# Minibinder mutants against ribosomal protein bS20

The target is bacterial small ribosomal subunit protein bS20.

Target sequence: MAHHKSAIKRLKTNEKSRVRNHSAKSRCRTLEKNLRAAVQSGKKNEAETQLQVVQKALDQARSHGILKAETVSRKKGRLMKLVNQLTA

Starting binder: GPMSREDLEELKRLGREAIEVGEEAEKGDKAVARARLRRIRRDVREFRGLAGRPLARDVIEDVVDDLLDDDKDDVREYHAEALENARLE

Folding the sequences together gives this model.
């Protein structure tokens, strides 16, 4: 009886975490897209500002265990390269 | 200039195949799936249709690398973004 209710509670908690993690990843994707749009438009100051916002969001996702460290490092490196190409 | 129809179809195929391989890995041999994804990654790197399109290249390479890291969330949306960037570049 208590075992059955505990199993139901864990299923609901797991679903909440899955939705929250997906939302956090989707926010990172949106911020990445905003940065790429700034790069496409050639707006150097806007791109540098957006890079800081993206890096913070990616670091927060890593800190909370939402994204793996190697995933965050790879995304930051790629995005930094795009912005640096504008400043050449 | 605008991406040719043939190159756009190849970019669609590469992303679609990568996503399908990543999704099938949950049911099958992960080592086989990873080998297939590494081949697709090489095909993306050698794809000349992305020459001069660093934003499209960045996004499609990230799709394949995310799948290799077993991160499948939003990969279809990233793939669509790569296609959009390829047209704009």
């Amino acid at each position: 009886m208590a075992h059955h209710k505990s199993a139901i509670k864990r299923l609901k908690t797991n679903e909440k975490s899955r939705v929250r993690n997906h939302s956090a990843k989707s926010r990172c994707r949106t911020l990445e897209k905003n940065l790429r749009a700034a790069v496409q438009s050639g707006k150097k100051n806007e791109a540098e500002t957006q890079l800081q916002v993206v890096q913070k969001a990616l670091d927060q996702a890593r800190s909370h265990g939402i994204l793996k460290a190697e995933t965050v490092s790879r995304k930051k490196g790629r995005l930094m390269k795009l912005v640096n190409q504008l400043t050449a | 200039g605008p991406m040719s129809r043939e190159d756009l179809e190849e970019l669609k195929r590469l992303g679609r195949e990568a996503i399908e391989v990543g999704e099938e890995a949950e049911k099958g041999d992960k080592a086989v799936a990873r080998a297939r994804l590494r081949r697709i990654r090489r095909d993306v790197r050698e794809f000349r249709g992305l020459a001069g399109r660093p934003l499209a290249r960045d996004v499609i390479e990230d799709v394949v690398d995310d799948l290799l890291d077993d991160d499948k969330d939003d990969v279809r949306e990233y793939h669509a973004e790569a296609l959009e960037n390829a047209r704009l570049e």

All structures and binding effects here are computed, not measured.

## 1. D58V

If D58V is introduced into the binder, predicted binding weakens sharply. D58, on helix 3, forms a salt bridge with the target's R36 and lies against its R78 and L82. Valine is uncharged and a poorer fit for helices, and the mutant has no reliable placement.

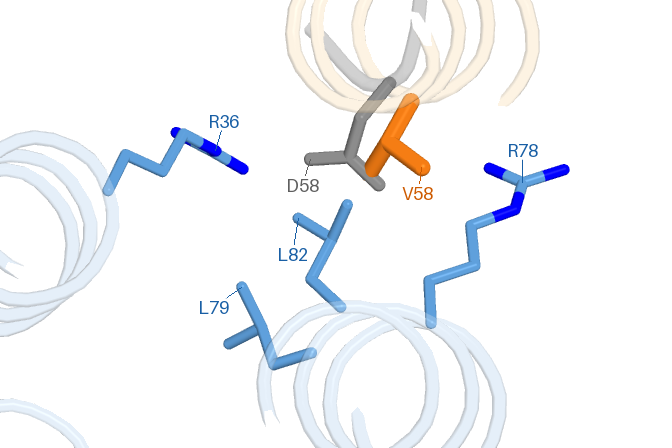
D58V near target R36, R78 and L82, with the old side chain gray, the new one orange and target residues blue. These views use one predicted model apiece and draw its polar contacts as dashes; the description keeps to bonds found in a majority of the models.

## 2. D65W

With D65W, binding would probably be compromised. Tryptophan keeps this helix 3 position against the target's R74 but gives up the salt bridge to R78. Binder D62 and Y78 also lose polar contacts, suggesting that the bulky ring disturbs the wider interface.

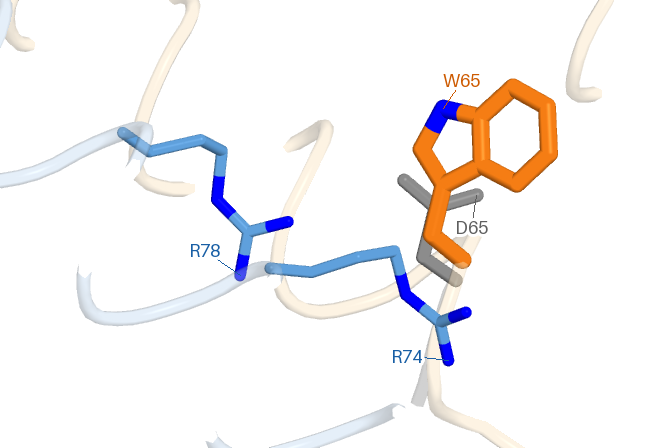
D65W with target R74 and R78.

## 3. P54I

I'd call P54I a heavy loser for predicted binding. P54 only grazes the target's L82 and Q85, so contacts hardly explain why the mutant cannot be docked convincingly. Proline may help shape this end of helix 3.

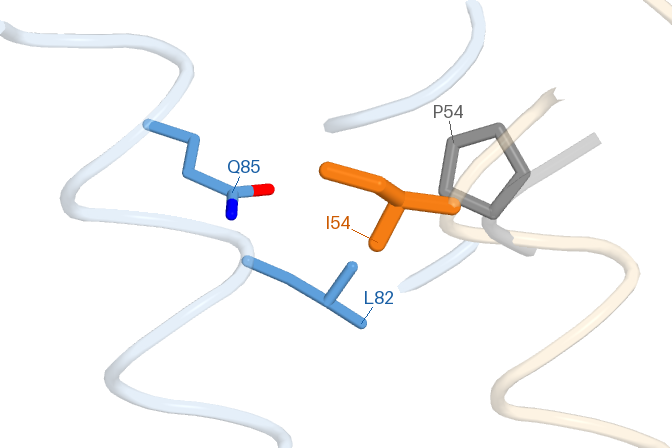
P54I with target L82 and Q85.

## 4. L88P

The predicted affinity of L88P comes out far behind the parent's, with no dependable binding mode. L88 just brushes the target's Q40, so I suspect proline's disruption of helix 4 more than the lost contact.

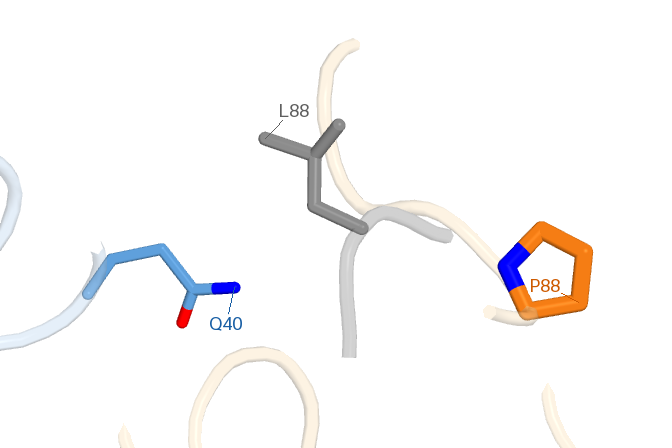
L88P near target Q40, with the mutant superposed on the parent's pose.

## 5. D65E and D69Y

If D65E and D69Y are introduced together, predicted binding stays about the same. On helix 3, E65 loses the salt bridge to target R78. Y69 trades a hydrogen bond to target T71 and a salt bridge to R74 for packing against E70 and R74, which may offset the losses. The starting binder remains the parent.

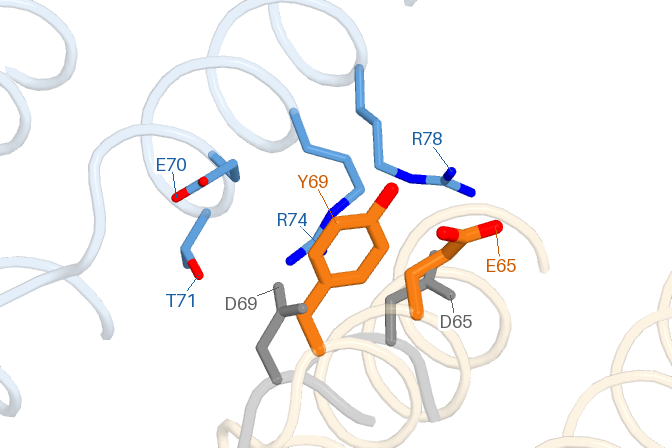
D65E and D69Y with target E70, T71, R74 and R78.

## 6. E61Y and E89H

Were E61Y and E89H made, binding would probably suffer. Y61, on helix 3, rests against the target's R78 without the former salt bridge, while terminal H89 settles against its Q40. Binder R41 also comes near R78, a potentially repulsive pairing. The two replacements' effects cannot be separated.

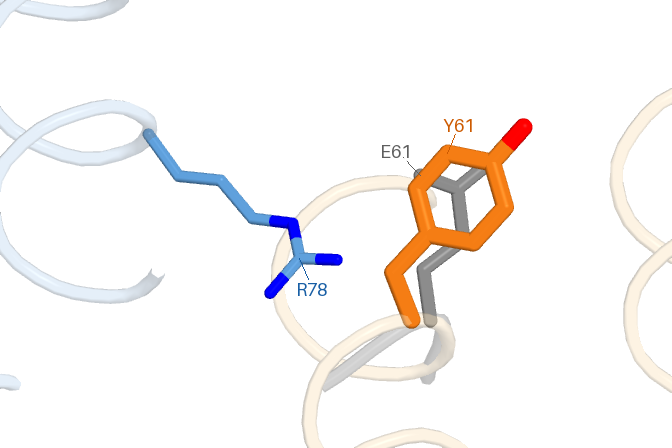
E61Y with target R78.

## 7. Y78E

I'd count Y78E a loss for predicted binding. The binder's Y78, on helix 4, lies across target R29 and E32 and hydrogen-bonds to the latter. Glutamate keeps only the R29 contact, and binder E77 loses its own. Even on this basic target, an acid probably sits poorly near E32.

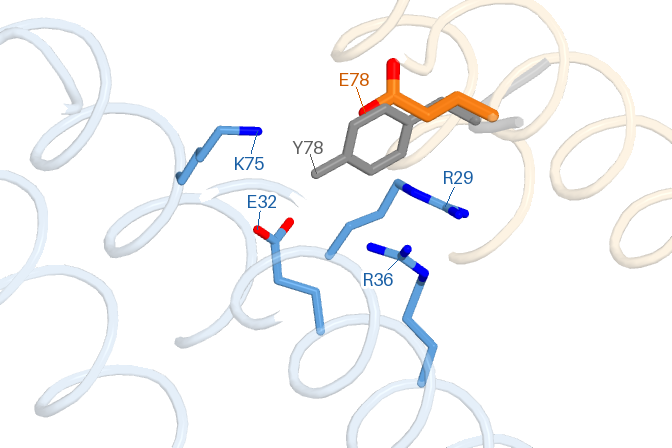
Y78E with target R29, E32, R36 and K75.

## 8. E61P

Set against the parent, E61P falls far behind in predicted affinity and finds no trustworthy pose. Proline removes the salt bridge to target R78 and, lacking a backbone NH, probably distorts helix 3.

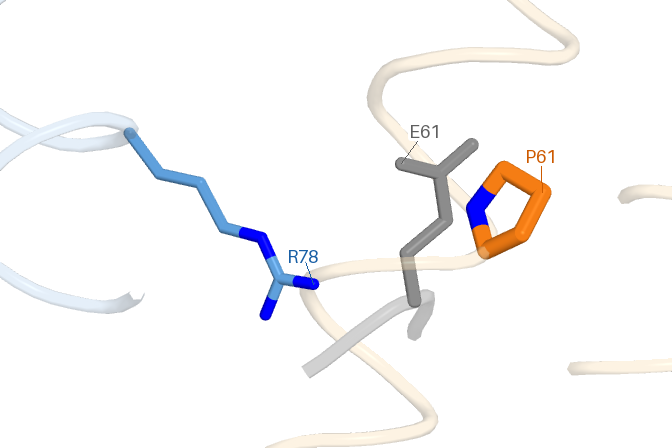
E61P with target R78.

## 9. D74Q

If D74Q is introduced, predicted binding improves. In the loop between helices 3 and 4, D74 hydrogen-bonds to the target's H22 and forms a salt bridge with R29. Glutamine instead hydrogen-bonds to target S26 and R29 and lies against K25 and R29. Its extra reach and ability to donate hydrogen bonds may outweigh the lost charge. This mutant becomes the parent.

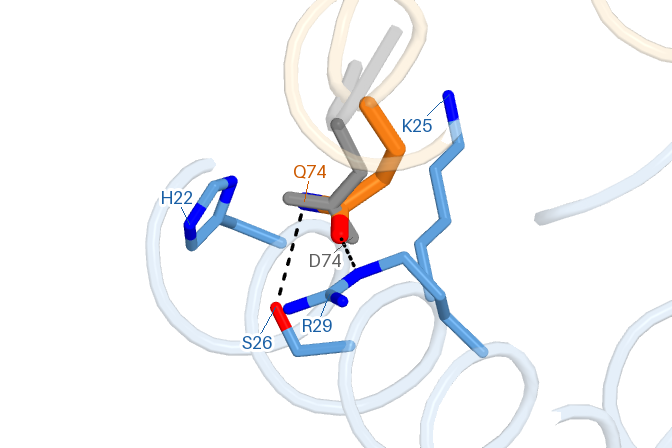
D74Q with target H22, K25, S26 and R29.

## 10. E61Y and E81T

With E61Y and E81T, binding would probably be badly compromised, and no credible complex emerges. The pair removes acids that bridge to target R78 from helix 3 and R36 from helix 4. Mutant 6 still docked with E61Y, which casts suspicion on E81T without isolating it.

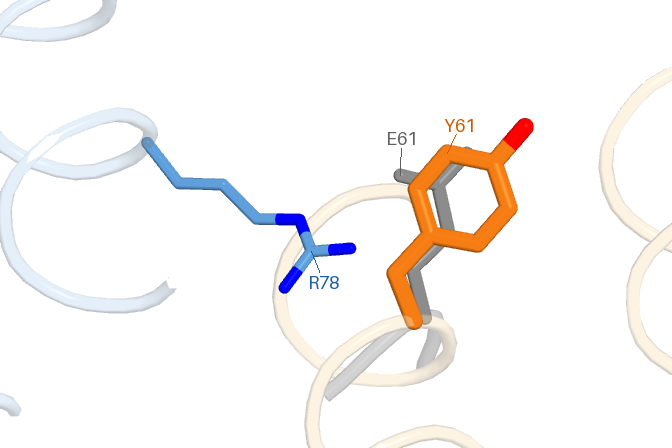
E61Y with target R78.

## 11. D69N and D73R

I'd call D69N with D73R a loser for predicted binding. N69 keeps its hydrogen bonds to target K68 and T71 but loses the salt bridge to R74. In the loop, R73 touches target K25 and L67, putting a positive charge where an acid paired with K25. Either change could be responsible.

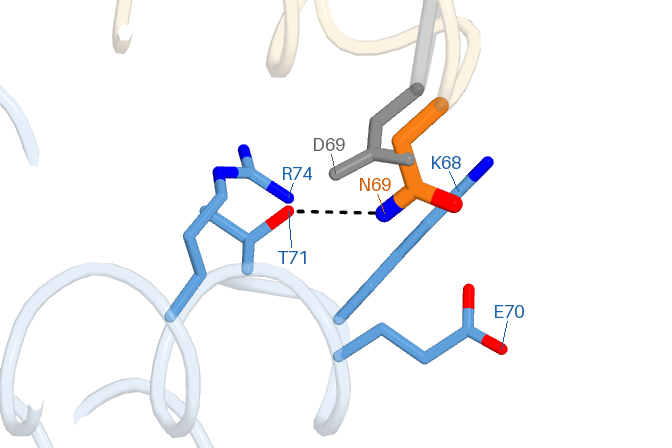
D69N with target K68, E70, T71 and R74.

## 12. D71N and E81L

The predicted affinity of D71N with E81L comes out far behind. Loop residue D71 pairs with the target's K25, which asparagine only skims. L81 gives up glutamate's hold on target K33 and R36, and binder E77 and Y78 lose contacts too. Both the loop and helix 4 seem to loosen.

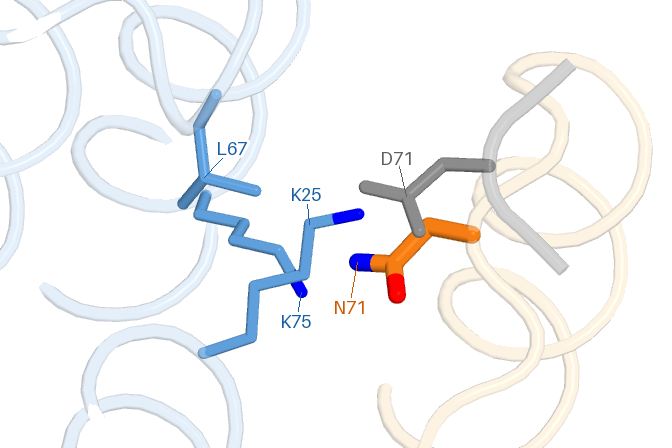
D71N with target K25, L67 and K75.

## 13. D58K and E77D

If D58K and E77D are introduced, predicted binding weakens greatly. The binder adopts a different pose in which neither residue keeps a steady contact. Lysine would plausibly be repelled by target R36 and R78, while the shorter aspartate on helix 4 may fall short of R29.

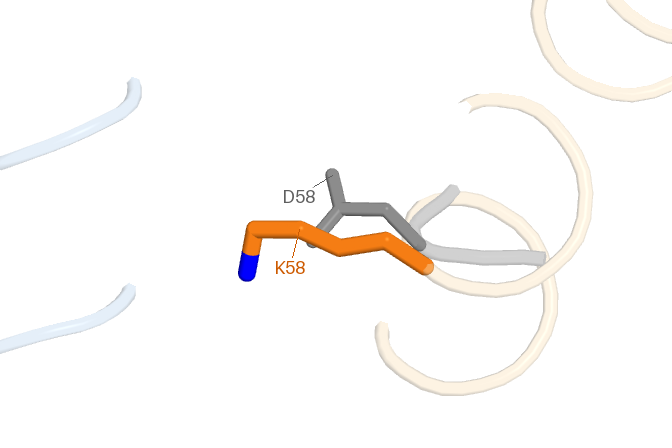
D58K, with the parent superposed on the mutant's pose and no target residue near enough to draw.

## 14. D65E and D71W

Were D65E and D71W made, binding would probably be severely impaired, with no reliable placement. The original aspartates bridge to target R78 and K25, respectively. D65E was tolerated in mutant 5, albeit in different company, so I lean toward the bulky, uncharged W71 as the cause.

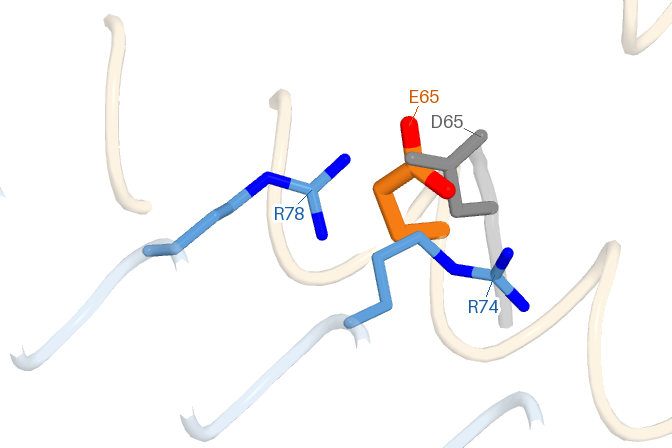
D65E near target R74 and R78, with the mutant superposed on the parent's pose.

## 15. D71E

I'd rate D71E a large loss for predicted binding. Glutamate retains the charge that pairs with target K25, yet the mutant does not dock convincingly. Aspartate's particular length, or its influence on loop shape, apparently matters as well.

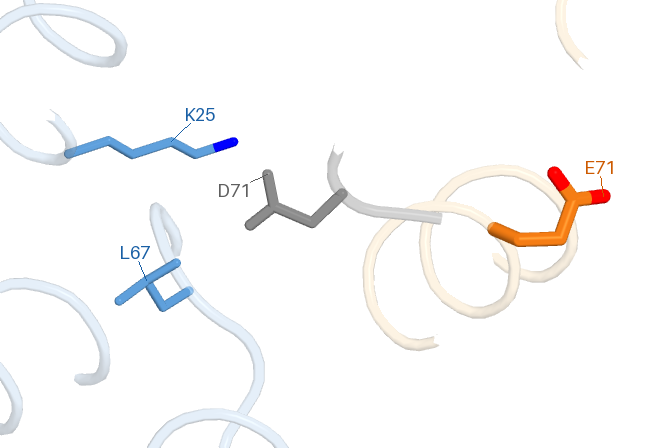
D71E near target K25 and L67, with the mutant superposed on the parent's pose.

## 16. L55M and E81F

In predicted affinity, L55M with E81F trails the parent by a wide margin. M55, on helix 3, keeps leucine's contacts with target R36, V39, Q40 and L82. F81 lies against target R36 and A37 but forfeits the salt bridge. Binder D58 and D62 gain salt bridges while D71 loses its own, suggesting a shifted interface, perhaps driven by E81F.

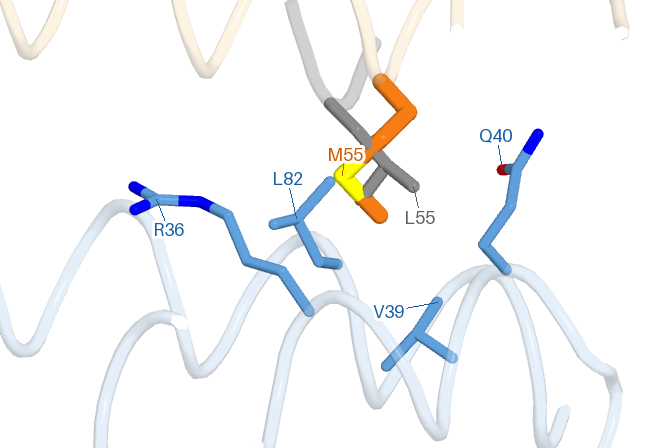
L55M with target R36, V39, Q40 and L82.

## 17. D58Y and Q74H

If D58Y and Q74H are introduced, predicted binding improves. Y58 gives up the salt bridge to target R36 but lies along R78, K81 and L82 and hydrogen-bonds to Q85, a reach valine lacks. H74 leaves target R29 to nestle against H22, K25 and S26, hydrogen-bonding to the backbone of H22 and S26. Neither replacement can take sole credit, and both pass into the new parent.

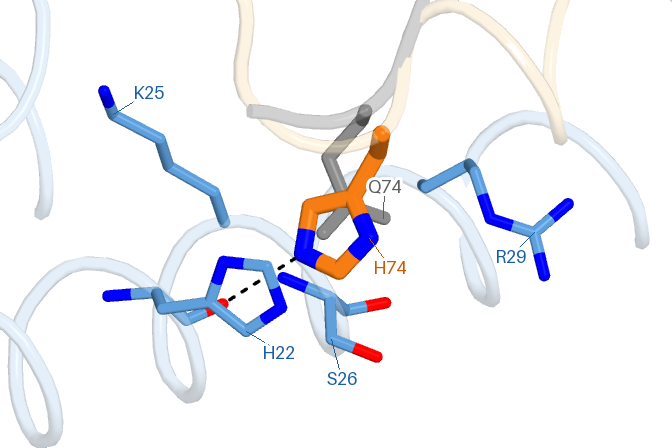
Q74H with target H22, K25, S26 and R29.

## 18. H74D

With H74D, binding would probably be greatly compromised. Restoring the original aspartate removes the ring and hydrogen-bond donor that engage target H22 and S26, and no dependable pose remains. Y58 therefore seems to need a suitable partner at binder position 74.

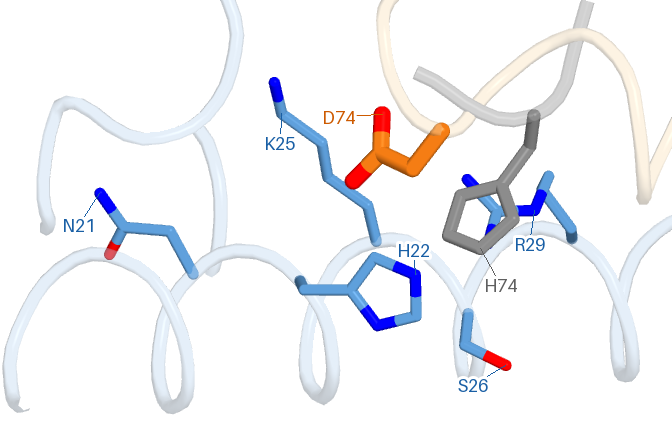
H74D with target H22, K25, S26 and R29.

## What the target favors

The best design is mutant 17, which differs from the start by D58Y and D74H and is predicted to bind far better, with a confidently modelled interface.

Final binder: GPMSREDLEELKRLGREAIEVGEEAEKGDKAVARARLRRIRRDVREFRGLAGRPLARYVIEDVVDDLLDDDKDHVREYHAEALENARLE

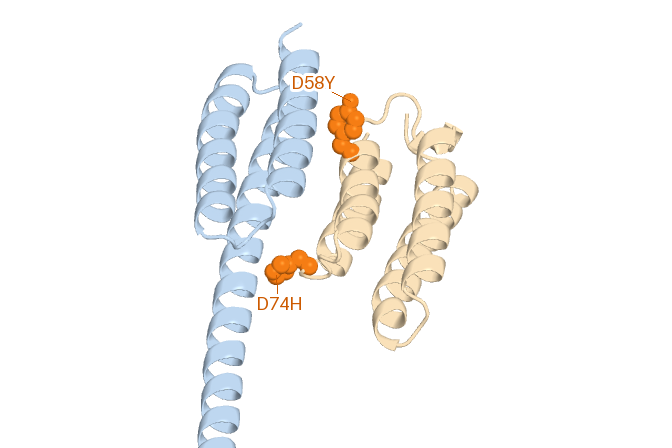
The final complex, with the target pale blue, the binder pale orange and the changed side chains as orange spheres.

The predictions favor an acidic face on helix 3, where binder E61, D62, D65, D66 and D69 meet the target's R74, K75 and R78. Binder D71 and D73 pair with target K25, and E81 with R36. Position 71 appears to need aspartate specifically, and every mutant lacking E81 fares much worse, though each carries a second replacement.

Around these charges, the predictions favor uncharged side chains that fit the surface. Binder L55 sits by target V39 and L82, while Y58 and Y78 combine ring packing with hydrogen bonds to target Q85 and E32, respectively. Binder position 74 does better with a neutral hydrogen-bond donor that reaches target S26, either glutamine or, alongside Y58, histidine.

They argue against new prolines within the helices, replacing P54 with isoleucine, tryptophan at binder position 65 and an acid at 78. Positive charges facing the target's lysines and arginines also look unfavorable, although that evidence comes only from double mutants.